Student: A tryptophan sits on a helix at the edge of this site, close to a strand phenylalanine and tyrosine. The target is L-rhamnose mutarotase from Burkholderia orbicola, and the binder is a nanobody, each numbered sequentially along its chain.

Target: METIAFRMHLHPGKRDEYRRRHDAIWPELADALRAAGISDYWIFLDDDTHHLFAVLKRPADHRIAQLAETDVMRRWWAYMADLMATGPDGRPVEKALEPMFHLE

Starting nanobody: QVQLQESGGGLVQAGGSLRLSCAASGSTDRINSMGWYRQAPGKEREFVAGITRSGSTDYADSVKGRFTISRDNDTVYLQMNSLKPEDTAVYYCAAEDKDSLRLAGGWDYWGQGTQVTVSS

This is the structural model for those sequences.
Amino acid sequence: METIAFRMHLHPGKRDEYRRRHDAIWPELADALRAAGISDYWIFLDDDTHHLFAVLKRPADHRIAQLAETDVMRRWWAYMADLMATGPDGRPVEKALEPMFHLE
Amino acid sequence: QVQLQESGGGLVQAGGSLRLSCAASGSTDRINSMGWYRQAPGKEREFVAGITRSGSTDYADSVKGRFTISRDNDTVYLQMNSLKPEDTAVYYCAAEDKDSLRLAGGWDYWGQGTQVTVSS
Repeated sequence: METIAFRMHLHPGKRDEYRRRHDAIWPELADALRAAGISDYWIFLDDDTHHLFAVLKRPADHRIAQLAETDVMRRWWAYMADLMATGPDGRPVEKALEPMFHLE
Repeated sequence: QVQLQESGGGLVQAGGSLRLSCAASGSTDRINSMGWYRQAPGKEREFVAGITRSGSTDYADSVKGRFTISRDNDTVYLQMNSLKPEDTAVYYCAAEDKDSLRLAGGWDYWGQGTQVTVSS
């Protein structure tokens, strides 16, 4: 299992709606995330900068690239696109973060 | 860097078969998943099939039961059986870098494509 982290960008004033939509995450999406190998998935907000920091665990044999092509994942991104910065295809803009320290 | 080269495209009658190959070169120890996409004229590029390093496979619903993806180290294959005119497209090979640290990043490496034409 490895831990990865990346940063996304919430639009100003969208924190409550972003949280509300995730509190009501679609069961089909949750199942797809787990099937791709994702576990311990956290998203944290720094409300001063509107940065969202995602942290998750995945096995070496994960299916995350395939997940990104599923209908449910693309529908979720389209559903969330009004709240956050996205690329031309509606996917969230993500900046990979480098691991700097891990204590067991 | 990783470079991907497709081969095996061509013209085939409906109901026929083709086998596509994609050879990876360069820093191939960085490759995790590999897959195939296709793009028909005037349509968006769509996922066809994917395979992990351990051999776990995924297929688009439109090709299940007709197409088989397989992998031998850094070469991926797509066996296409029972071809239909709607399978006509440019087929692209794609690969994921093992150090992709993003959820929505998609595939990191792409080939230039090979044409498949299925005549009725």

Tutor: That tryptophan is the target's W77. The binder's CDR3 lies against it and the neighboring strands, while CDR2 meets the target's D61 and R63. Every structure and outcome here is a computer prediction, with nothing measured in a lab. Each mutant is built on the best design so far, the reference.

Student: In CDR3, G105 only grazes target E94. Quick sanity check on G105I: gain, loss, or wash?

Tutor: A predicted loss. The model cannot place this mutant confidently, so contacts offer no explanation. A branched side chain may restrict the loop's shape.

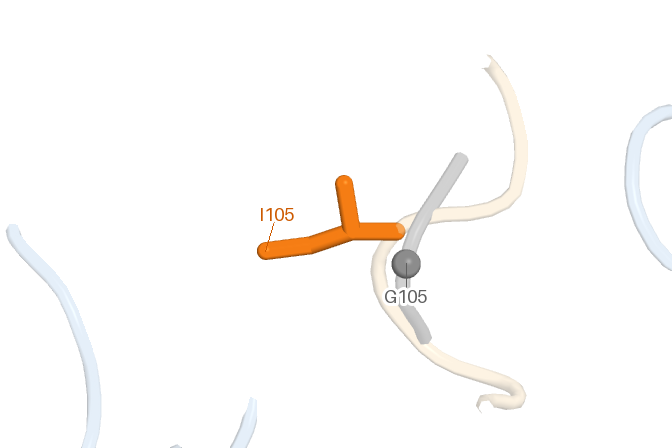
G105I, with no target residue near enough to draw; close-ups show the old side chain in gray, the new in orange and target residues in blue. These views use one predicted model apiece and draw its polar contacts as dashes; a bond that most other predictions lack is treated as absent in the text.

Student: CDR3's L103 rests against target F6 and Y41, and its backbone hydrogen-bonds to target E94. Assess whether L103Y damages binding.

Tutor: It does; predicted binding suffers badly, and no reliable pose emerges. Tyrosine's long, rigid ring probably doesn't fit the space leucine occupies.

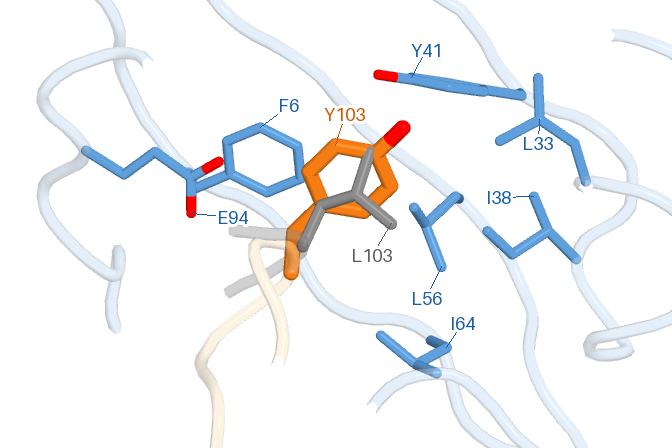
L103Y among target F6, L33, I38, Y41, L56, I64 and E94.

Student: T52, in CDR2, hydrogen-bonds to target D61. Is T52I an upgrade over the reference?

Tutor: No, it's a predicted downgrade, with an uncertain pose. Isoleucine drops the hydroxyl and adds bulk beside a charged loop, and either could matter.

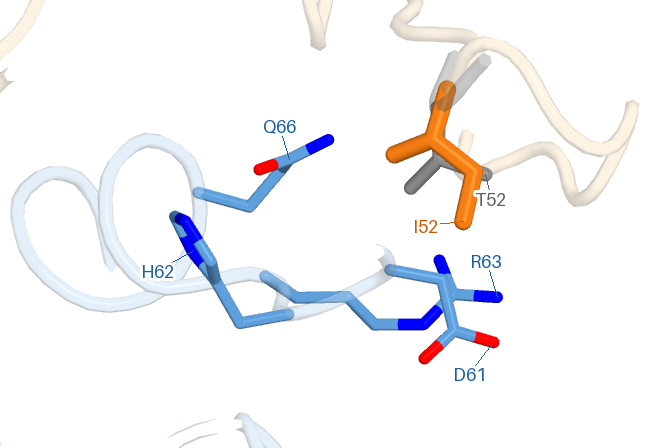
T52I beside target D61, H62, R63 and Q66.

Student: CDR3's L101 leans on target I4. Is L101N a gain, loss, or wash?

Tutor: A predicted gain, so it becomes the reference. Asparagine keeps the I4 contact and adds a hydrogen bond to target R58. Its amide may suit a spot where greasy and charged surfaces meet.

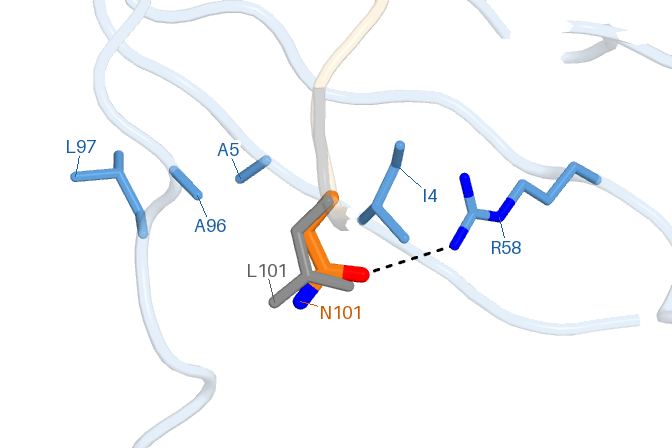
L101N near target I4, A5, R58, A96 and L97.

Student: The binder's D58, in CDR2, forms a salt bridge with target R63 and touches target Q66. Does D58N damage binding?

Tutor: It does; modelled binding suffers. Asparagine hardly reaches either partner, and binder N32 and S54 lose backbone-mediated hydrogen bonds to target A60 and D61. Removing the charge likely loosens this region.

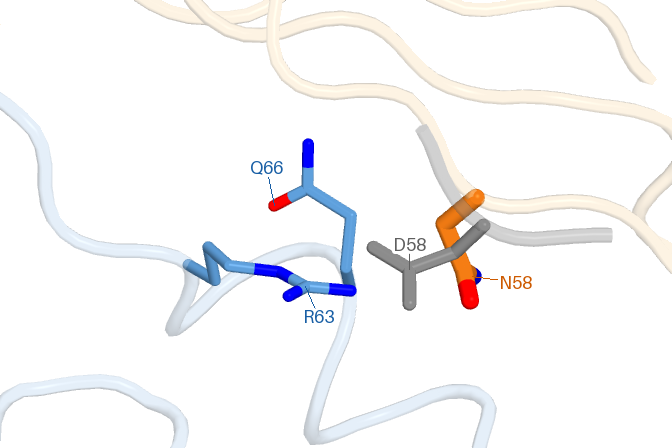
D58N with target R63 and Q66.

Student: Now S54A, D58G and G106D together. Besides D58's salt bridge, CDR2's S54 hydrogen-bonds to target D61, and CDR3's G106 skims target A65 and R91. An upgrade?

Tutor: No, a steep predicted downgrade. D106 bridges to target R91 and G58's backbone bonds to target Q66, but A54 makes no lasting contact and the R63 bridge is gone. Lost CDR2 bonds may outweigh the new ones, though no single change can be blamed.

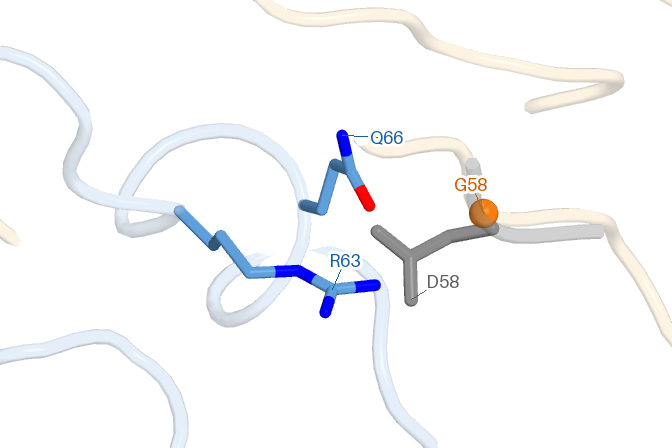
D58G with target R63 and Q66.

Student: T52V, D58L and G105K replace the residues that bond to target D61, bridge to R63 and graze E94. Gain, loss, or wash?

Tutor: A wash, as computed, so the reference stays. V52 rests on target D61 and L58 on R63, while K105 only brushes R91 and E94. Binder R45 gains a salt bridge to target E69 as binder Y37 loses its bond there. New contacts may offset lost ones. Evidently the threonine, aspartate and glycine aren't indispensable in every combination.

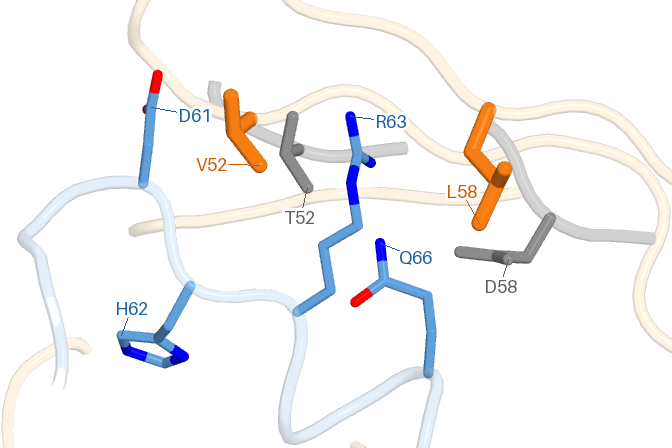
T52V and D58L beside target D61, H62, R63 and Q66.

Student: Back to the leucine against target F6 and Y41. Assess whether L103I damages binding.

Tutor: It doesn't; predicted binding is stable, and the reference is unchanged. Isoleucine keeps those contacts and the backbone bond, and also reaches target I38, L56 and I64. This hydrophobic pocket seems to accept either isomer, without rewarding the extra contacts here.

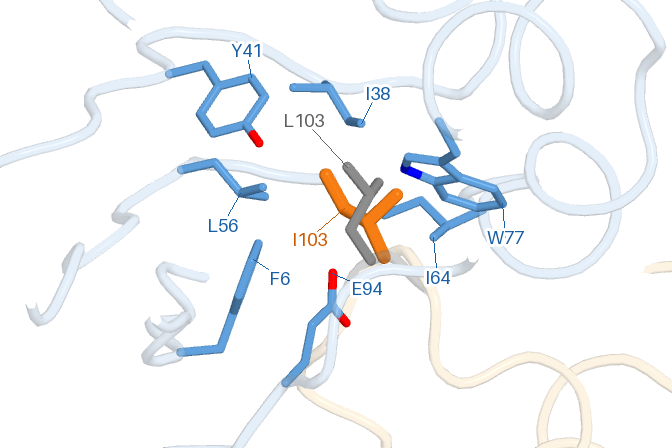
L103I among target F6, I38, Y41, L56, I64, W77 and E94.

Student: Next come I51P, A104V and G106Q. CDR2's I51 grazes target Q66, and G106 skims A65 and R91. CDR3's A104 nestles against target W77, R91 and E94, with backbone bonds to the last two. An upgrade?

Tutor: No, a large predicted downgrade, without a trustworthy pose. Proline could distort the CDR2 strand, or the larger side chains could crowd CDR3; this mutant can't separate them.

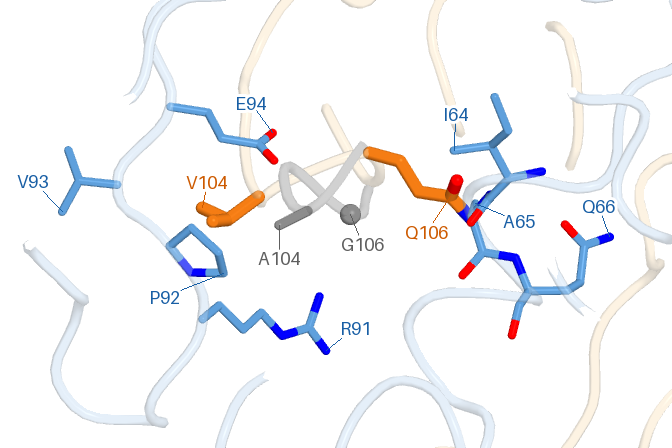
A104V and G106Q laid onto the earlier design's pose, near target I64, A65, Q66, R91, P92, V93 and E94.

Student: CDR3's R102 lies along target E94 and A96. R102T: gain, loss, or wash?

Tutor: A predicted wash, and it isn't adopted. Threonine keeps both contacts, touches target F6 and hydrogen-bonds to E94. Arginine's length and charge appear dispensable.

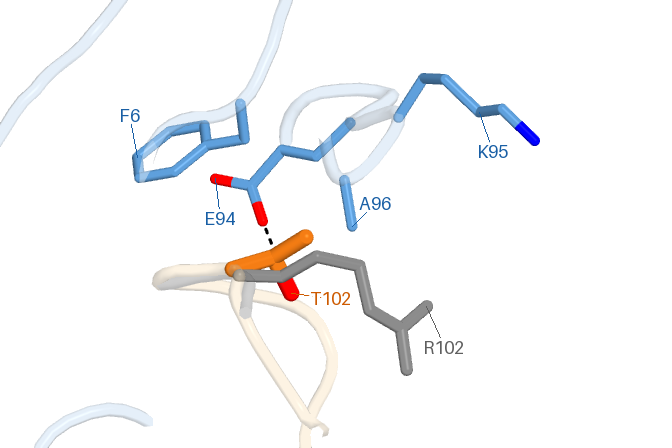
R102T near target F6, E94, K95 and A96.

Student: Does A104Y, replacing the alanine against target W77, R91 and E94, damage binding?

Tutor: It does; predicted binding suffers severely. The backbone bonds survive and the ring reaches target M8 and P92, but binder N101 loses its bond to target R58. Accommodating the ring may displace the loop.

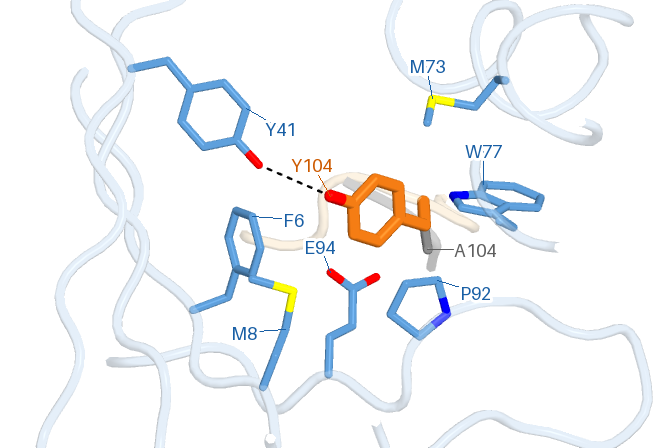
A104Y among target F6, M8, Y41, M73, W77, P92 and E94.

Student: Is R102F, at the arginine along target E94 and A96, an upgrade?

Tutor: No, it's a modelled downgrade. Phenylalanine lies on target E94, K95 and A96, and again N101's bond to target R58 disappears. A nonpolar ring may suit this charged stretch less than arginine or threonine does.

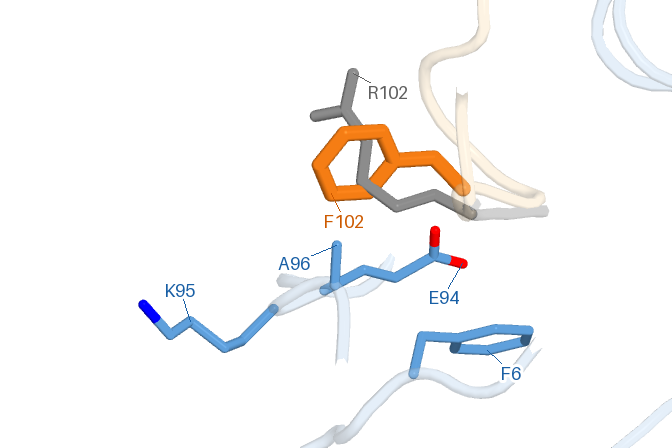
R102F near target F6, E94, K95 and A96.

Student: Consider N101L, G105A and D108S, all in CDR3. N101 touches target I4 and bonds to R58, G105 grazes E94, and D108 has no regular partner. Gain, loss, or wash?

Tutor: A predicted wash, so the reference holds. Leucine keeps I4 but loses the R58 bond, A105 contacts little, and S108 stays clear of the target. Binder T52 gains packing on target D61, and binder W107 on target Q66, perhaps compensating.

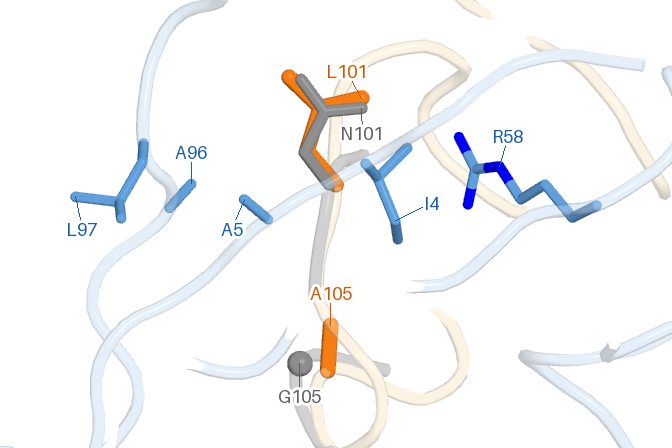
N101L and G105A, with target I4, A5, R58, A96 and L97.

Student: CDR2's G50 scarcely meets target Q66. Assess whether G50D damages binding.

Tutor: It doesn't; predicted binding improves, and this is the new reference. Aspartate forms a salt bridge with target R63 and a hydrogen bond to Q66. Binder S56 also gains a backbone bond to R63, though binder N32 and Y37 lose hydrogen bonds. The carboxylate probably fills a vacancy between two good hydrogen-bond donors.

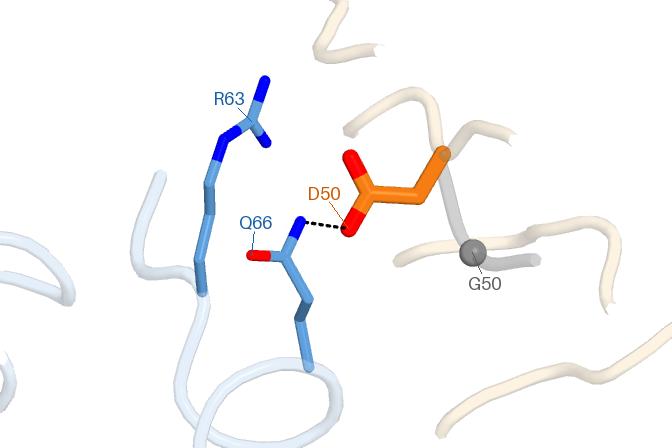
G50D with target R63 and Q66.

Student: Take D50N, S100G and N101L together. D50 holds target R63 and Q66, CDR3's S100 makes a backbone bond to target R58, and N101 meets I4 and R58. An upgrade?

Tutor: No, a major predicted downgrade, with no dependable pose. Neutralizing D50 and making CDR3 more flexible are both plausible causes, but neither is isolated.

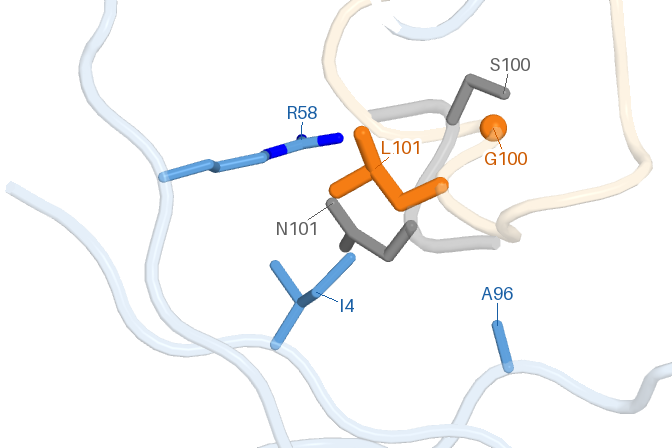
N101L and S100G near target I4, R58 and A96.

Student: A104F also replaces the alanine against target W77, R91 and E94. Gain, loss, or wash?

Tutor: A heavy predicted loss, and the pose is unresolved. Phenylalanine lacks tyrosine's hydroxyl yet also fares badly, which points to size. The poor mutant containing valine is consistent with that.

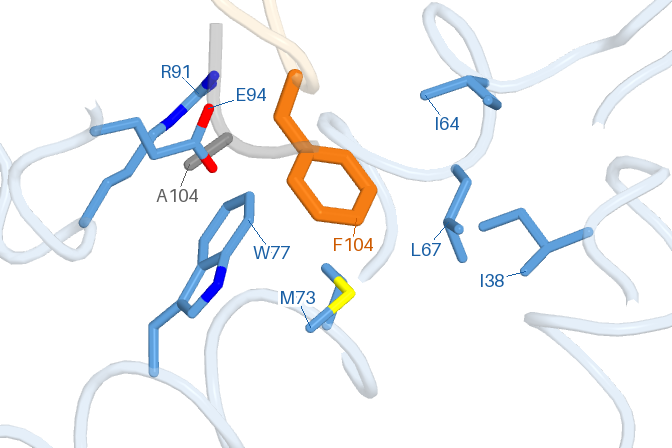
A104F among target I38, I64, L67, M73, W77, R91 and E94.

Student: Now N101F, R102T and L103I. The old residues meet target I4 and R58, then E94 and A96, then F6, L33, Y41 and E94. Does the combination damage binding?

Tutor: It doesn't; predicted binding improves, and all three carry forward. F101 rests on target I4 without the R58 bond. T102 touches target F6 and hydrogen-bonds to E94, while I103 contacts target F6, I38, Y41, L56, I64 and W77. Fuller hydrophobic packing may explain it. R102T and L103I were each neutral on an earlier reference, but F101 never appears alone, so the credit stays shared.

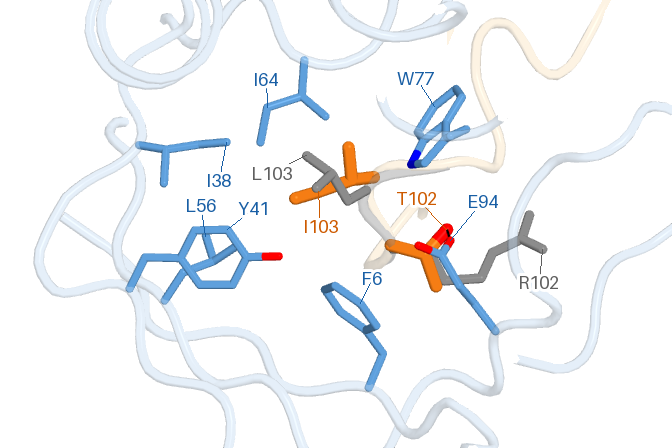
L103I and R102T among target F6, I38, Y41, L56, I64, W77 and E94.

Student: Which design is best overall?

Tutor: That last mutant, which differs from the start by G50D, L101F, R102T and L103I. Its predicted binding is far better than the starting design's, with a confidently modelled interface.

Final nanobody: QVQLQESGGGLVQAGGSLRLSCAASGSTDRINSMGWYRQAPGKEREFVADITRSGSTDYADSVKGRFTISRDNDTVYLQMNSLKPEDTAVYYCAAEDKDSFTIAGGWDYWGQGTQVTVSS

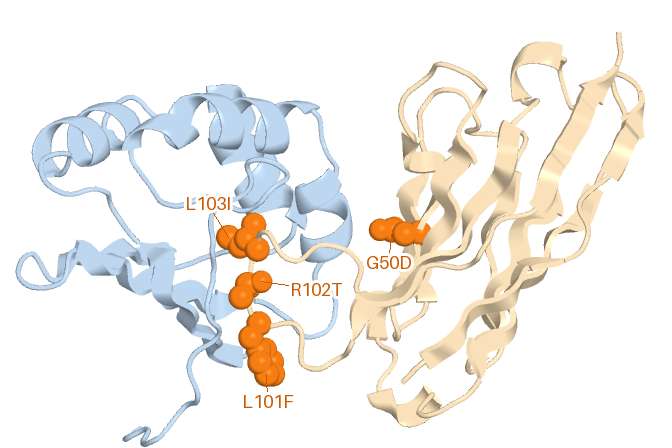
The whole final complex, with the target pale blue, the binder pale orange and side chains differing from the start as orange spheres.

Student: So what does this target want from a binder?

Tutor: The predictions favor a hydrophobic anchor in CDR3 and a polar network in CDR2. Binder position 103 suits isoleucine or leucine, in the pocket by target F6 and Y41. Position 104 suits a small alanine against target W77, its backbone bonded to R91 and E94. Position 102 takes threonine or arginine along target E94. Position 101 covers target I4, with asparagine or, in the final combination, phenylalanine.

In CDR2, the predictions favor aspartate at 50 facing target R63 and Q66, supported by the binder's D58, with the hydroxyls of T52 and S54 toward target D61. They argue against aromatic rings at binder positions 102 through 104, isoleucine at 52 or 105, and removing CDR2's polar groups without compensating contacts.